# Reading a Nanobody Interface Through Its Side Chains

How does a small antibody domain hold a surface that is greasy in one place and strongly acidic in the next? Oily side chains suit the first, while positive charges and hydrogen-bonding groups suit the second. The binder has to place each kind where it belongs, on loops that sit close together.

The target is a DUF3848 domain-containing protein from Fusobacterium, and the chain shown may be one domain of it. The binder is a nanobody, a single antibody domain that makes contact mostly through three loops, CDR1 to CDR3. No laboratory data enter this account: the structures and the effects on binding are all computed, and whether any design really binds is unknown.

Target sequence: MSKRKKNLEKVIQQCQKTLDRIDEELTKPEPKLTPYDIEMGNFDEVPRLILKEAKKQIKIMMQVLDKNEYMPDYIYPLIDSYLIDTELCDLLFETESIYKKYT

Starting nanobody: EVQLVESGGGLVQPGGSLRLSCAASDYTGPMGLMGWYRQAPGKGREFVAAITSRGIAVYADSVKGRFTISRDNSKNTVYLQMNSLRAEDTAVYYCAANPAEGRRRRYWGQGTQVTVSS

Computed backbone of the complex, before any changes:
């Protein structure tokens, strides 16, 4: 198996893993946040709007497999606004990193 | 209240290296996401790198391959190893972190100057 083929398979596997985890999270009830929770930054997980956008972008990443043709930007709300330190956030960071490294 | 104290800035020639450190004080609980941002004269603050408590790092495209973020959770300290420095890396570098538990989303240090010049 060529190195390029192995690299692209890593990207596809990582993207699919992350898509599956996003879908699992989206089956849960949306959390009800009080105004206090929002003011204090008490988020238990990545906001659903961000997960839906990330899902859209990751699907495009899997179709294109070339960072020069498509570059995702779904991580920027997470690093600029929502400093959430969860396993799902880890997956989102890893997936962007692996895509940029191997495509 | 959490205080973040940066160190390690300075003047360096192009191609040189610097290592920034940032330690939390007045807080003994676990830190969540920790990271580095920078602001050059006349520009807005821009993202440089971040690292989760489990060690997953993310980088701005402009620094990828040249900068390495790391952390020591036992000391609530984050590091930025900056290699192959360029003039465009000249900025005030700010540490950012948030508690893993509790209320404030992000705390900021006062910044450390990095100047890359001949």
């Amino acid at each position: 198996m060529s190195k390029r083929k192995k690299n692209l398979e890593k990207v596809i596997q990582q993207c699919q893993k992350t898509l599956d985890r996003i879908d699992e999270e989206l089956t849960k009830p949306e959390p009800k946040l009080t105004p206090y929770d929002i003011e204090m930054g008490n988020f238990d997980e990545v906001p659903r709007l961000i997960l839906k956008e990330a899902k859209k972008q990751i699907k495009i990443m899997m179709q294109v497999l070339d960072k020069n043709e498509y570059m995702p930007d779904y991580i920027y709300p997470l690093i600029d606004s929502y400093l959430i330190d969860t396993e799902l956030c880890d997956l989102l960071f890893e997936t962007e990193s692996i895509y940029k490294k191997y495509t | 209240e959490v205080q973040l104290v940066e160190s390690g800035g300075g003047l360096v020639q192009p191609g040189g290296s610097l290592r920034l450190s940032c330690a939390a004080s007045d807080y003994t609980g676990p830190m969540g996401l920790m990271g580095w941002y920078r602001q050059a004269p006349g520009k807005g603050r821009e993202f440089v790198a971040a690292i989760t408590s489990r060690g997953i790092a993310v980088y701005a495209d402009s620094v990828k391959g040249r900068f390495t973020i790391s952390r020591d959770n036992s000391k609530n300290t984050v590091y930025l190893q900056m290699n192959s420095l360029r003039a465009e890396d000249t900025a005030v570098y700010y540490c950012a972190a948030n508690p893993a538990e509790g209320r404030r989303r992000r705390y900021w240090g006062q910044g450390t100057q990095v100047t890359v010049s001949s």

Residues are numbered sequentially along each chain, not by an antibody scheme. On the target, I79, L83 and F93 offer oily surface, D85, D90 and E94 supply negative charge, and K100 is a lone positive neighbor. M40 lies near the binder's CDR3. In the starting model, the binder's CDR2 covers the acids, while L33 of CDR1 and N98 of CDR3 rest on the target's L83. This design is the first incumbent, the one each new design must beat.

## 1. S53N + R103S

In the incumbent, S53 in CDR2 hydrogen-bonds to the target's D85 through both its backbone and its side chain. R103 in CDR3 lies against the target's M40. The first mutation brings in a larger polar group, and the second swaps a long charged chain for a short one. Does the pair help?

Prediction: the design is far less likely to bind, by the model, and the incumbent stays. No reliable placement emerges, so the new contacts can't be read. One possible reason is that serine's small size matters beside D85.

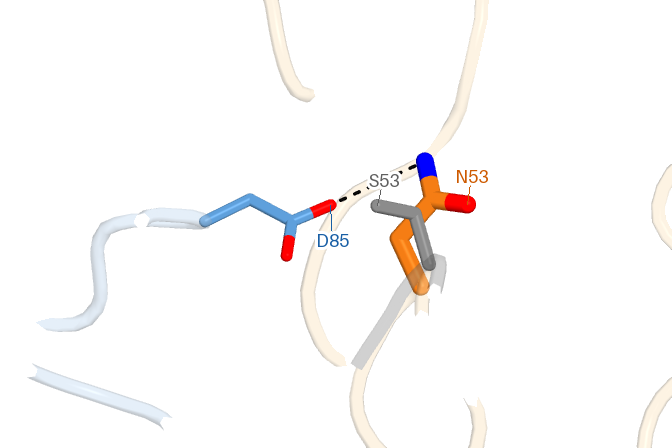
S53N in close-up, with the old side chain in gray, the new one in orange and the target's D85 in blue. Dashes in these pictures mark polar contacts in a single prediction; some don't hold up in repeat predictions, and the text doesn't count them.

## 2. G32K + T52N + R105Y

G32 in CDR1 only grazes the target's D85, and R105 in CDR3 only grazes M40. T52 in CDR2 does more, hydrogen-bonding to the target's D90 and resting on D90 and F93. Lysine adds positive charge near an acid, asparagine stays polar, and tyrosine adds an aromatic ring. What happens to binding?

Prediction: computed binding goes down sharply, so the incumbent is unchanged. The model finds no dependable pose, and the old contacts alone don't explain why. An attractive charge at position 32 is, at least, not enough to rescue this combination.

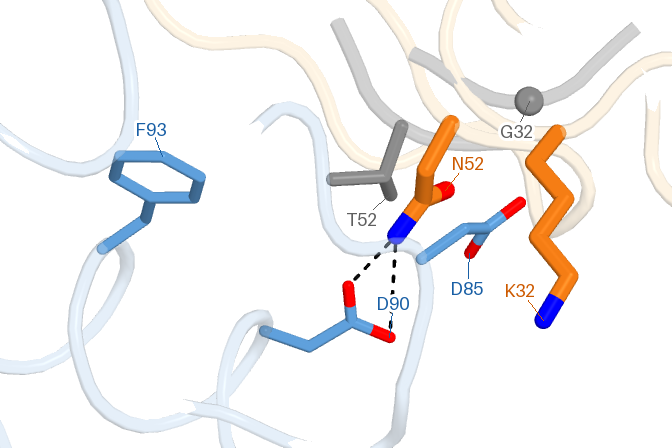
T52N and G32K in close-up, with the target's D85, D90 and F93.

## 3. T52S + R54Y

T52 is the same D90 and F93 contact as before, and serine keeps its hydroxyl but drops a methyl group. R54, also in CDR2, forms salt bridges with the target's D85 and D90, and its side chain hydrogen-bonds to the backbone of D85 and T86. Can tyrosine take over from that arginine?

Prediction: by the model, this design is much less likely to bind, and the incumbent holds. Its placement is too uncertain to list new contacts. A likely reason is charge, since tyrosine is neutral and can't form arginine's salt bridges with the two acids.

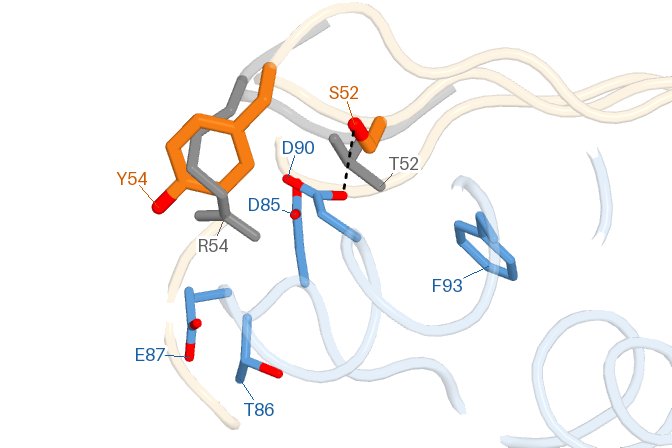
R54Y and T52S in close-up, with the target's D85, T86, E87, D90 and F93.

## 4. T52R + R104W

Here T52 becomes a long, positive arginine facing the target's D90. In CDR3, R104, which only brushes the target's M40, becomes a bulky tryptophan. Is extra charge in CDR2 plus extra aromatic surface in CDR3 a good trade?

Prediction: computed binding falls a long way, leaving the incumbent in place. Again no trustworthy pose appears. The loss isn't explained by the contacts, because arginine near an acid looks favorable on charge alone.

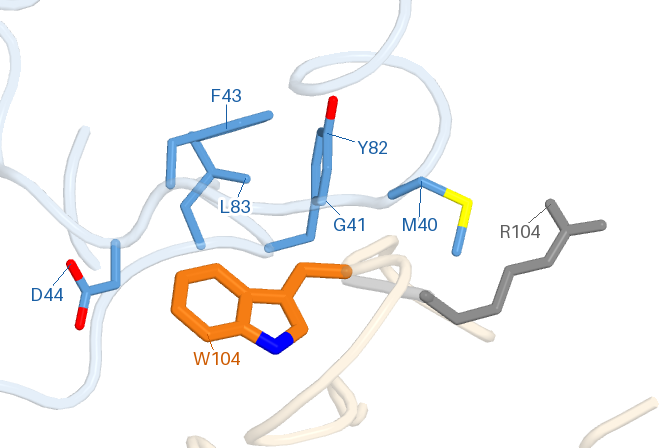
R104W in close-up, with the target's M40, G41, F43, D44, Y82 and L83.

## 5. R54Y + N98W

R54Y returns, once more replacing the arginine that bridges the target's D85 and D90. This time its partner is N98W in CDR3, where a modest polar side chain resting on the target's L83 gives way to a large aromatic one. Does a greasy partner for L83 change the picture?

Prediction: the design is far less likely to bind, by the model, and isn't carried forward. The pose is unreliable. The loss of arginine's charge beside two acids may again contribute, though the tryptophan's share can't be separated.

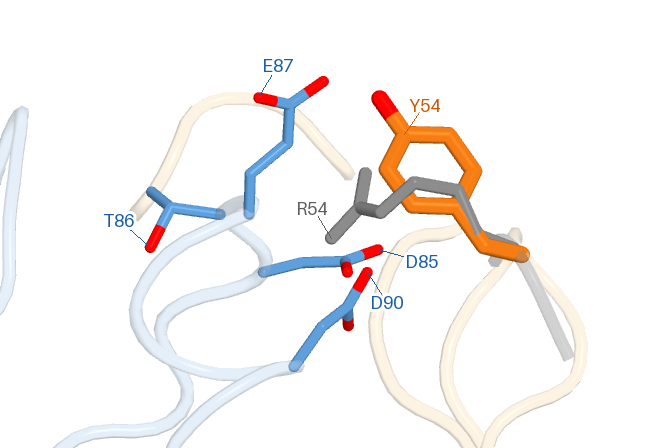
R54Y in close-up, laid onto the earlier design's pose, with the target's D85, T86, E87 and D90.

## 6. I56G + V58M + R106F

I56 in CDR2 rests on the target's D90 and E94, and V58 nearby covers F93. R106 in CDR3 lies on L83, while its side chain hydrogen-bonds to the backbone of I79. The mutations strip one side chain, lengthen another and turn a charged one aromatic. Where does that leave the design?

Prediction: computed binding drops heavily, and the incumbent remains. With no dependable pose, the three effects can't be told apart. One plausible factor is that phenylalanine's side chain can't make the hydrogen bond R106 made.

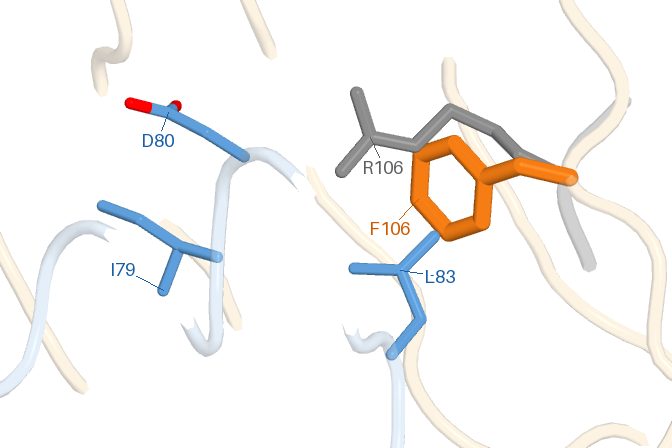
R106F in close-up, laid onto the earlier design's pose, with the target's I79, D80 and L83.

## 7. G32N + V58A + R106K

The same three regions change again. G32, grazing the target's D85, gains a polar side chain. V58, on F93, is trimmed to alanine. R106, bound to the backbone of I79 and resting on L83, becomes lysine, which is also positive. Up or down?

Prediction: by the model, the design is more likely to bind, a plain gain, and it becomes the new incumbent. N32 now rests on D85, A58 still covers F93, and K106 hydrogen-bonds to the backbone of I79 and D80. The backbone of L33 also gains a hydrogen bond to D85. Lysine's retained positive charge probably suits the neighborhood of D80, but the three mutations share the credit.

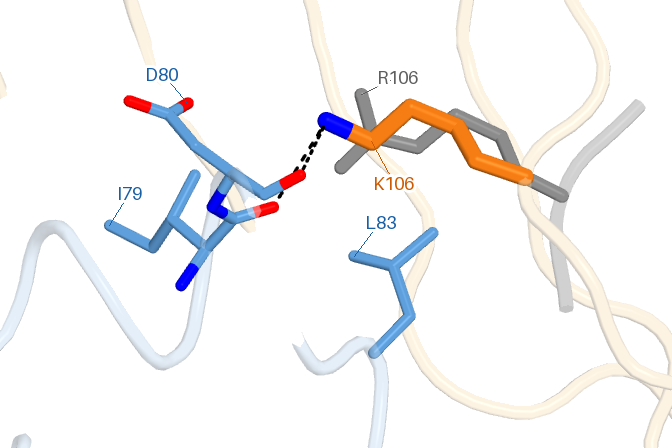
R106K in close-up, with the target's I79, D80 and L83.

## 8. N98T + R105V

N98 lies on the target's L83, and threonine would put a methyl group there along with a hydroxyl. R105 has no steady contact, and valine replaces its charge with a small oily side chain. Does CDR3 improve?

Prediction: computed binding goes up, again plainly, and this design becomes the incumbent. T98 still rests on L83, and V105 grazes the target's E39, M40 and G41. Nearby, R104 exchanges a hydrogen bond to the backbone of F43 for one to N42, while Y37 loses its bond to D80. Threonine's methyl may suit oily L83 better than asparagine does, though V105 may matter as much.

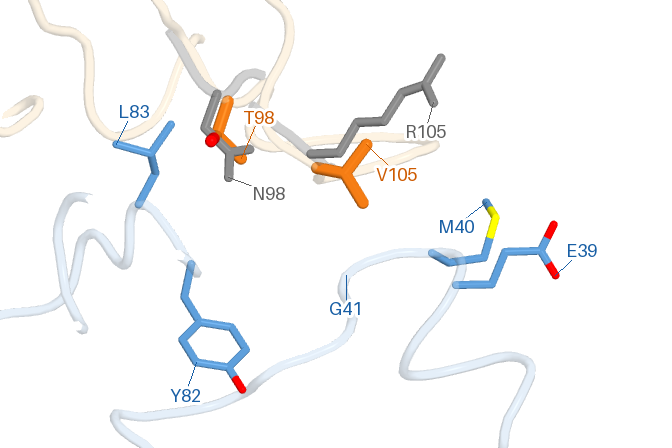
N98T and R105V in close-up, with the target's E39, M40, G41, Y82 and L83.

## 9. T52I + R104Y

T52 still hydrogen-bonds to the target's D90, and isoleucine would offer only oily surface. R104 is now busier than at the start: it shares a backbone-to-backbone hydrogen bond with M40, rests on G41 and N42, and hydrogen-bonds to N42. Can tyrosine do as well?

Prediction: the design is far less likely to bind, by the model, so the incumbent stands. I52 keeps its contact with D90 and F93 but loses the hydrogen bond. Y104 turns to the target's P31 and L83, and the whole pose shifts. L33 and S53 lose their backbone bonds to D85, while R54 gains a salt bridge with E94. Losing polar partners is a reasonable suspect.

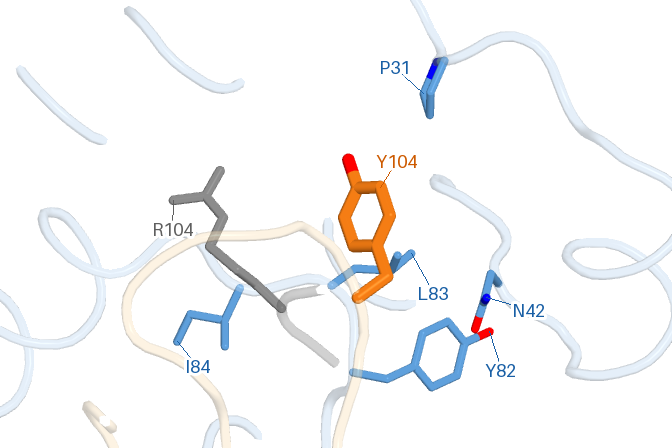
R104Y in close-up, with the old binder laid onto the new pose and the target's P31, N42, Y82, L83 and I84.

## 10. T52I + A97F + R104E

T52I appears again, removing the hydroxyl near the target's D90. A97 in CDR3 has no steady contact and becomes a large phenylalanine. R104, the partner of M40, G41 and N42, has its charge reversed. How does the model respond?

Prediction: computed binding falls steeply, and the incumbent is kept. No reliable pose is found. Charge reversal at 104 could hurt, because acidic E39 and D44 lie in the same part of the target, but the other two mutations may contribute.

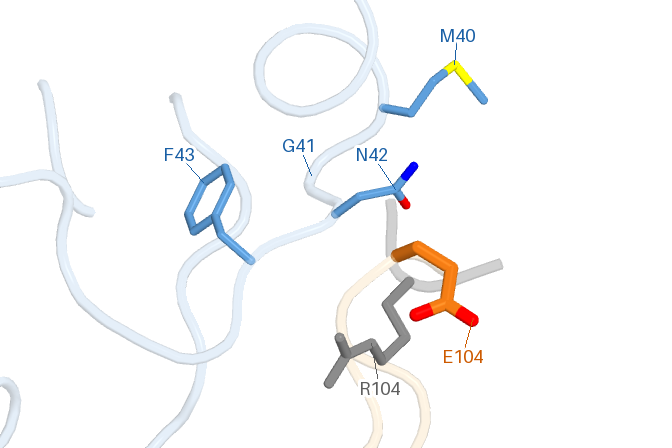
R104E in close-up, with the target's M40, G41, N42 and F43.

## 11. L33M + S53R + R104Y

L33 rests on the target's L83 and F93, and its backbone bonds to D85. S53 meets D85 through backbone and side chain, and R104 holds the M40 to N42 stretch. Methionine stays oily, arginine adds charge beside an acid, and tyrosine removes charge. What is the balance?

Prediction: by the model, binding is much less likely, with the incumbent unchanged. The placement is too uncertain to show which contacts survive, so the cause stays open.

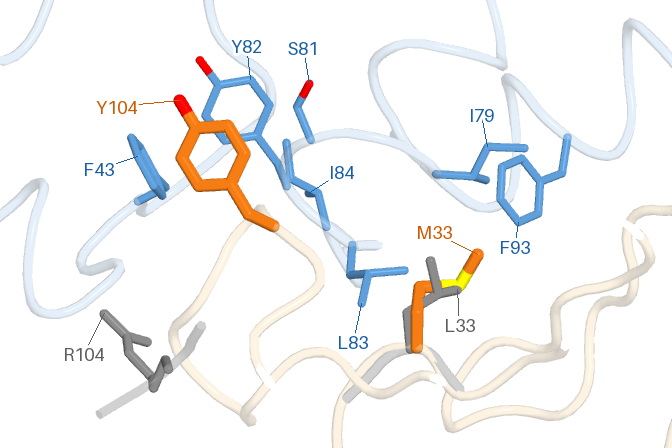
R104Y and L33M in close-up, laid onto the earlier design's pose, with the target's F43, I79, S81, Y82, L83, I84 and F93.

## 12. R103Y + R104M

Two neighboring CDR3 arginines change together. R103 lies on the target's M40, and R104 bonds to M40 and N42. Tyrosine and methionine both bring more oily surface to a region that includes a methionine. Is that a better match?

Prediction: computed binding goes down by a large margin, and the incumbent persists. Y103 moves onto the target's Y36 and N42, while M104 merely skims residues 40 to 44. Methionine's side chain can't replace arginine's hydrogen bond to N42, which probably matters.

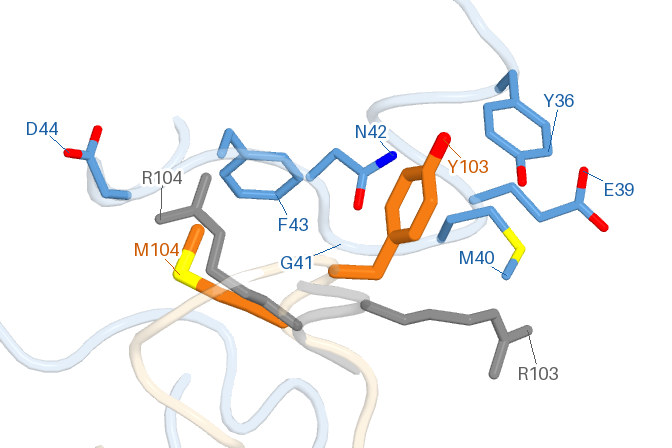
R104M and R103Y in close-up, with the target's Y36, E39, M40, G41, N42, F43 and D44.

## 13. L33Y + A57G + T98H

L33 covers the target's L83 and F93, with its backbone bonded to D85. A57 in CDR2 only grazes F93, and T98 rests on L83. The mutations bring in a phenol, remove a methyl group and add an imidazole ring. Do the rings pay off?

Prediction: the design is far less likely to bind, by the model, and the incumbent survives. Y33 lies on I79 and L83 but no longer reaches F93, and its backbone bond to D85 is gone. H98 still touches L83, and G57 still grazes F93. The binder's K64 also comes near K100, a like-charge pairing that may add to the cost.

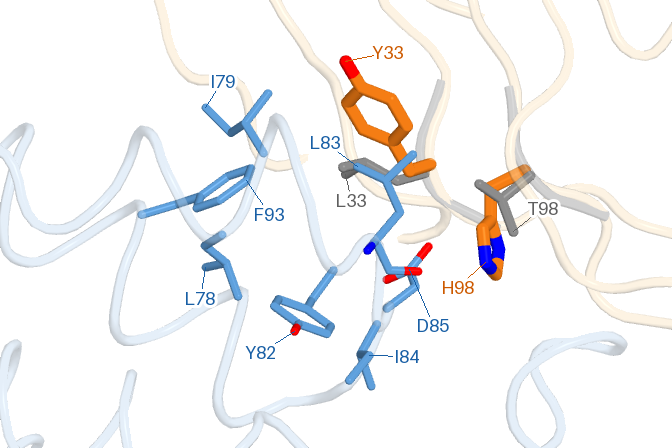
L33Y and T98H in close-up, with the target's L78, I79, Y82, L83, I84, D85 and F93.

## 14. T98I + V105Y + K106Q

All three changes fall in CDR3. T98 on the target's L83 becomes fully oily, V105 near E39, M40 and G41 becomes a larger aromatic, and K106, bonded to the backbone of I79, loses its charge but stays polar. Is the loop better tuned?

Prediction: computed binding drops far, so nothing is carried forward. The model offers no dependable pose. Loss of lysine's positive charge near D80 is one possible reason among three changes.

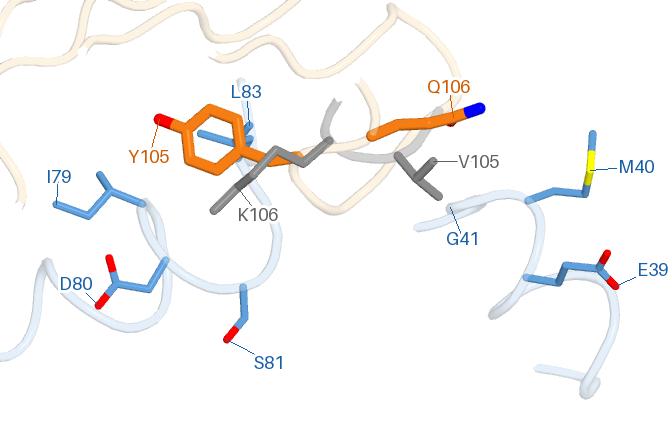
K106Q and V105Y in close-up, laid onto the earlier design's pose, with the target's E39, M40, G41, I79, D80, S81 and L83.

## 15. N32F + L33Y + R104Y

Three aromatic rings arrive together. N32 rests on the target's D85, L33 covers L83 and F93, and R104 holds M40, G41 and N42. Can the oily parts of the surface repay so much aromatic bulk?

Prediction: by the model, the design is much less likely to bind, and the incumbent remains. No trustworthy placement results. A likely problem is polarity, since phenylalanine offers nothing polar to D85 and tyrosine lacks arginine's charge.

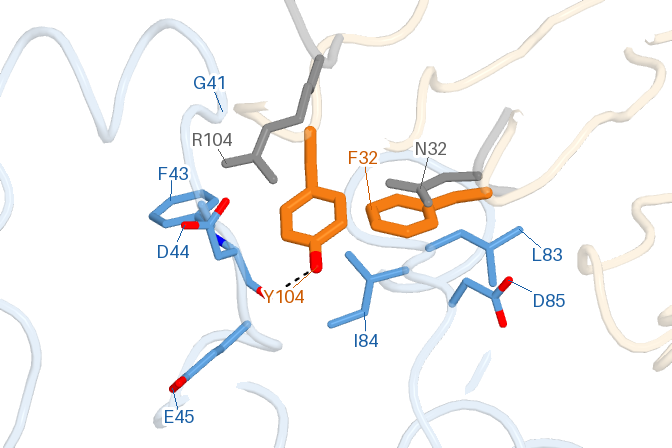
R104Y and N32F in close-up, with the target's G41, F43, D44, E45, L83, I84 and D85.

## 16. S53A + I56L + R103H

S53 loses its hydroxyl, and with it the side-chain bond to the target's D85. I56, resting on D90, F93 and E94, becomes its near twin leucine. R103, on M40, becomes a shorter histidine. Are these gentle changes tolerated?

Prediction: computed binding falls heavily, leaving the incumbent as it was. The pose is unreliable, so the contacts can't settle the cause. The missing hydroxyl at 53 is a fair suspect.

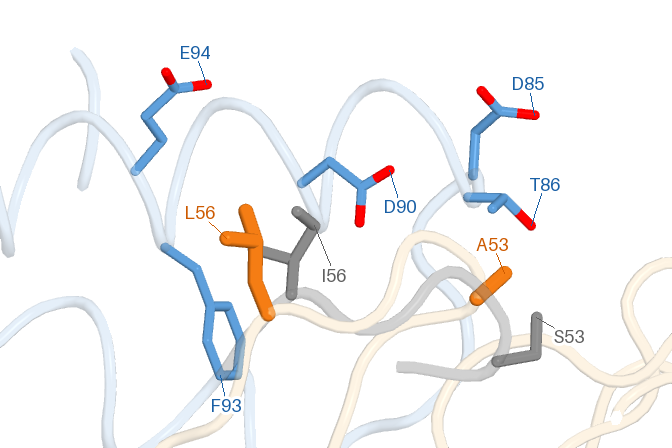
I56L and S53A in close-up, with the target's D85, T86, D90, F93 and E94.

## 17. N32G + S53R

N32, resting on the target's D85, goes back to glycine. S53, bonded to the same D85, becomes arginine, whose positive charge could pair with that acid. Does a salt bridge make up for what is removed?

Prediction: the design is far less likely to bind, by the model, and the incumbent stays. R53 does form the salt bridge with D85. However, G32 loses steady contact, L33 loses its backbone bond to D85, and R54 no longer rests on D85 or T86. The new arginine's bulk may disturb its neighbors.

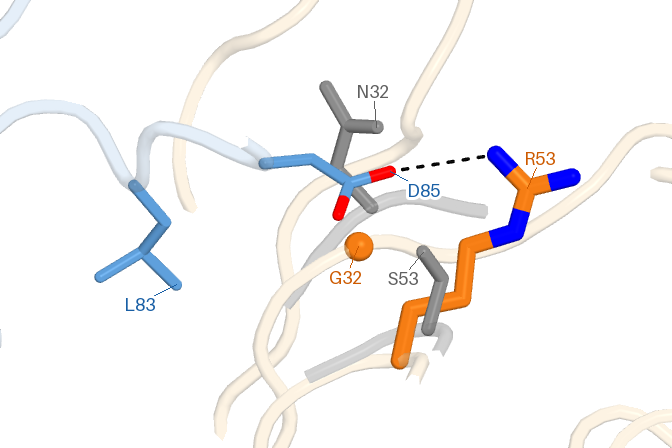
S53R and N32G in close-up, with the target's L83 and D85.

## 18. R104L + K106Y

R104, with its bonds to the target's M40 and N42, becomes an oily leucine. K106, which lies on L83 and bonds to the backbone of I79, becomes tyrosine, neutral but able to hydrogen-bond. Can the loop do without both charges?

Prediction: computed binding goes down sharply, and the incumbent is retained. L104 has no steady contact. Y106 keeps the bond to I79's backbone but leaves L83, while Y37 gains a bond to D80. Leucine's inability to replace arginine's polar contacts probably contributes.

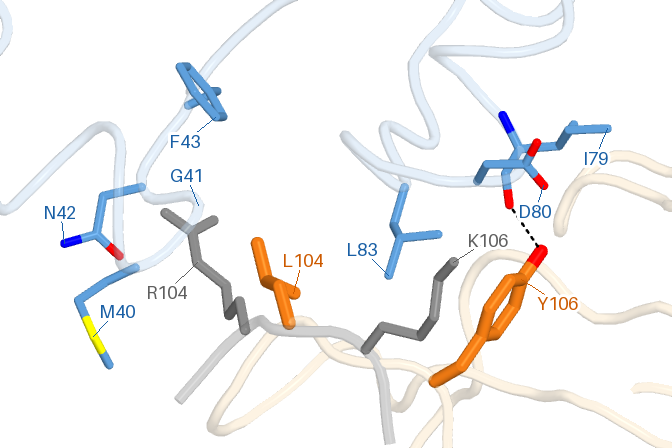
K106Y and R104L in close-up, with the target's M40, G41, N42, F43, I79, D80 and L83.

## The best design

The overall best is the design from trial 8, which carries G32N, V58A, N98T, R105V and R106K. By the model, it is far more likely to bind than the starting nanobody, though its predicted interface is only moderately confident.

Final nanobody: EVQLVESGGGLVQPGGSLRLSCAASDYTGPMNLMGWYRQAPGKGREFVAAITSRGIAAYADSVKGRFTISRDNSKNTVYLQMNSLRAEDTAVYYCAATPAEGRRVKYWGQGTQVTVSS

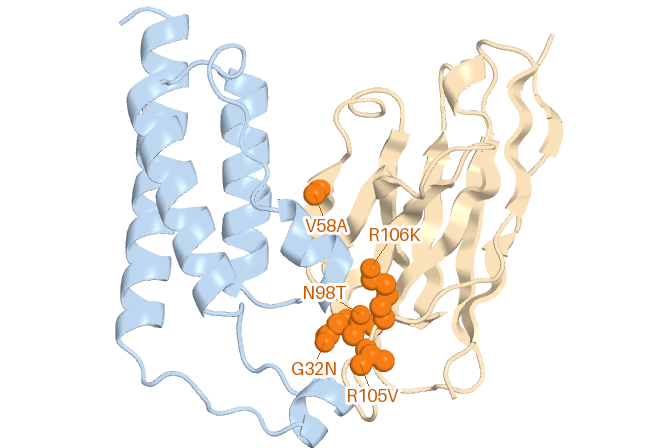
The whole final complex, with the target in pale blue, the binder in pale orange and the side chains that differ from the start as orange spheres.

## What this target wants from a binder

Every design here changes at least two residues, so these lessons are what the predictions favor, not proof about single positions.

Over the target's acids, the predictions favor the CDR2 set of T52, S53 and R54. Position 52 seems to want threonine itself, as asparagine, serine, arginine and isoleucine all appear in losing designs. Position 53 favors a small hydroxyl side chain: even an arginine that pairs with D85 comes with a large loss. Position 54 favors a positive charge between D85 and D90, and tyrosine fails there twice. In CDR1, asparagine at 32 suits D85 better than the glycine, lysine or phenylalanine tried, as far as combined mutations can show.

Over the oily patch, moderate size is favored. L33 covers L83 and F93, I56 spans F93 and its acidic neighbors, and alanine is enough at 58. Threonine at 98 fits L83, while tryptophan, histidine and isoleucine all sit in losing designs.

In CDR3, keep arginine at 103 and 104, beside M40, G41 and N42. Every replacement tried at either position accompanies a large loss. Position 106 favors a positive side chain that reaches the backbone of I79, with lysine in the best design. Valine is acceptable at 105, where tyrosine appears only in losing designs.

What to avoid, then, is trading these polar and charged contacts for aromatic bulk, or assuming that one new salt bridge will repay several lost contacts. Near the target's K100, the binder's D61 supplies a fitting negative charge, so adding positive charge there looks unwise.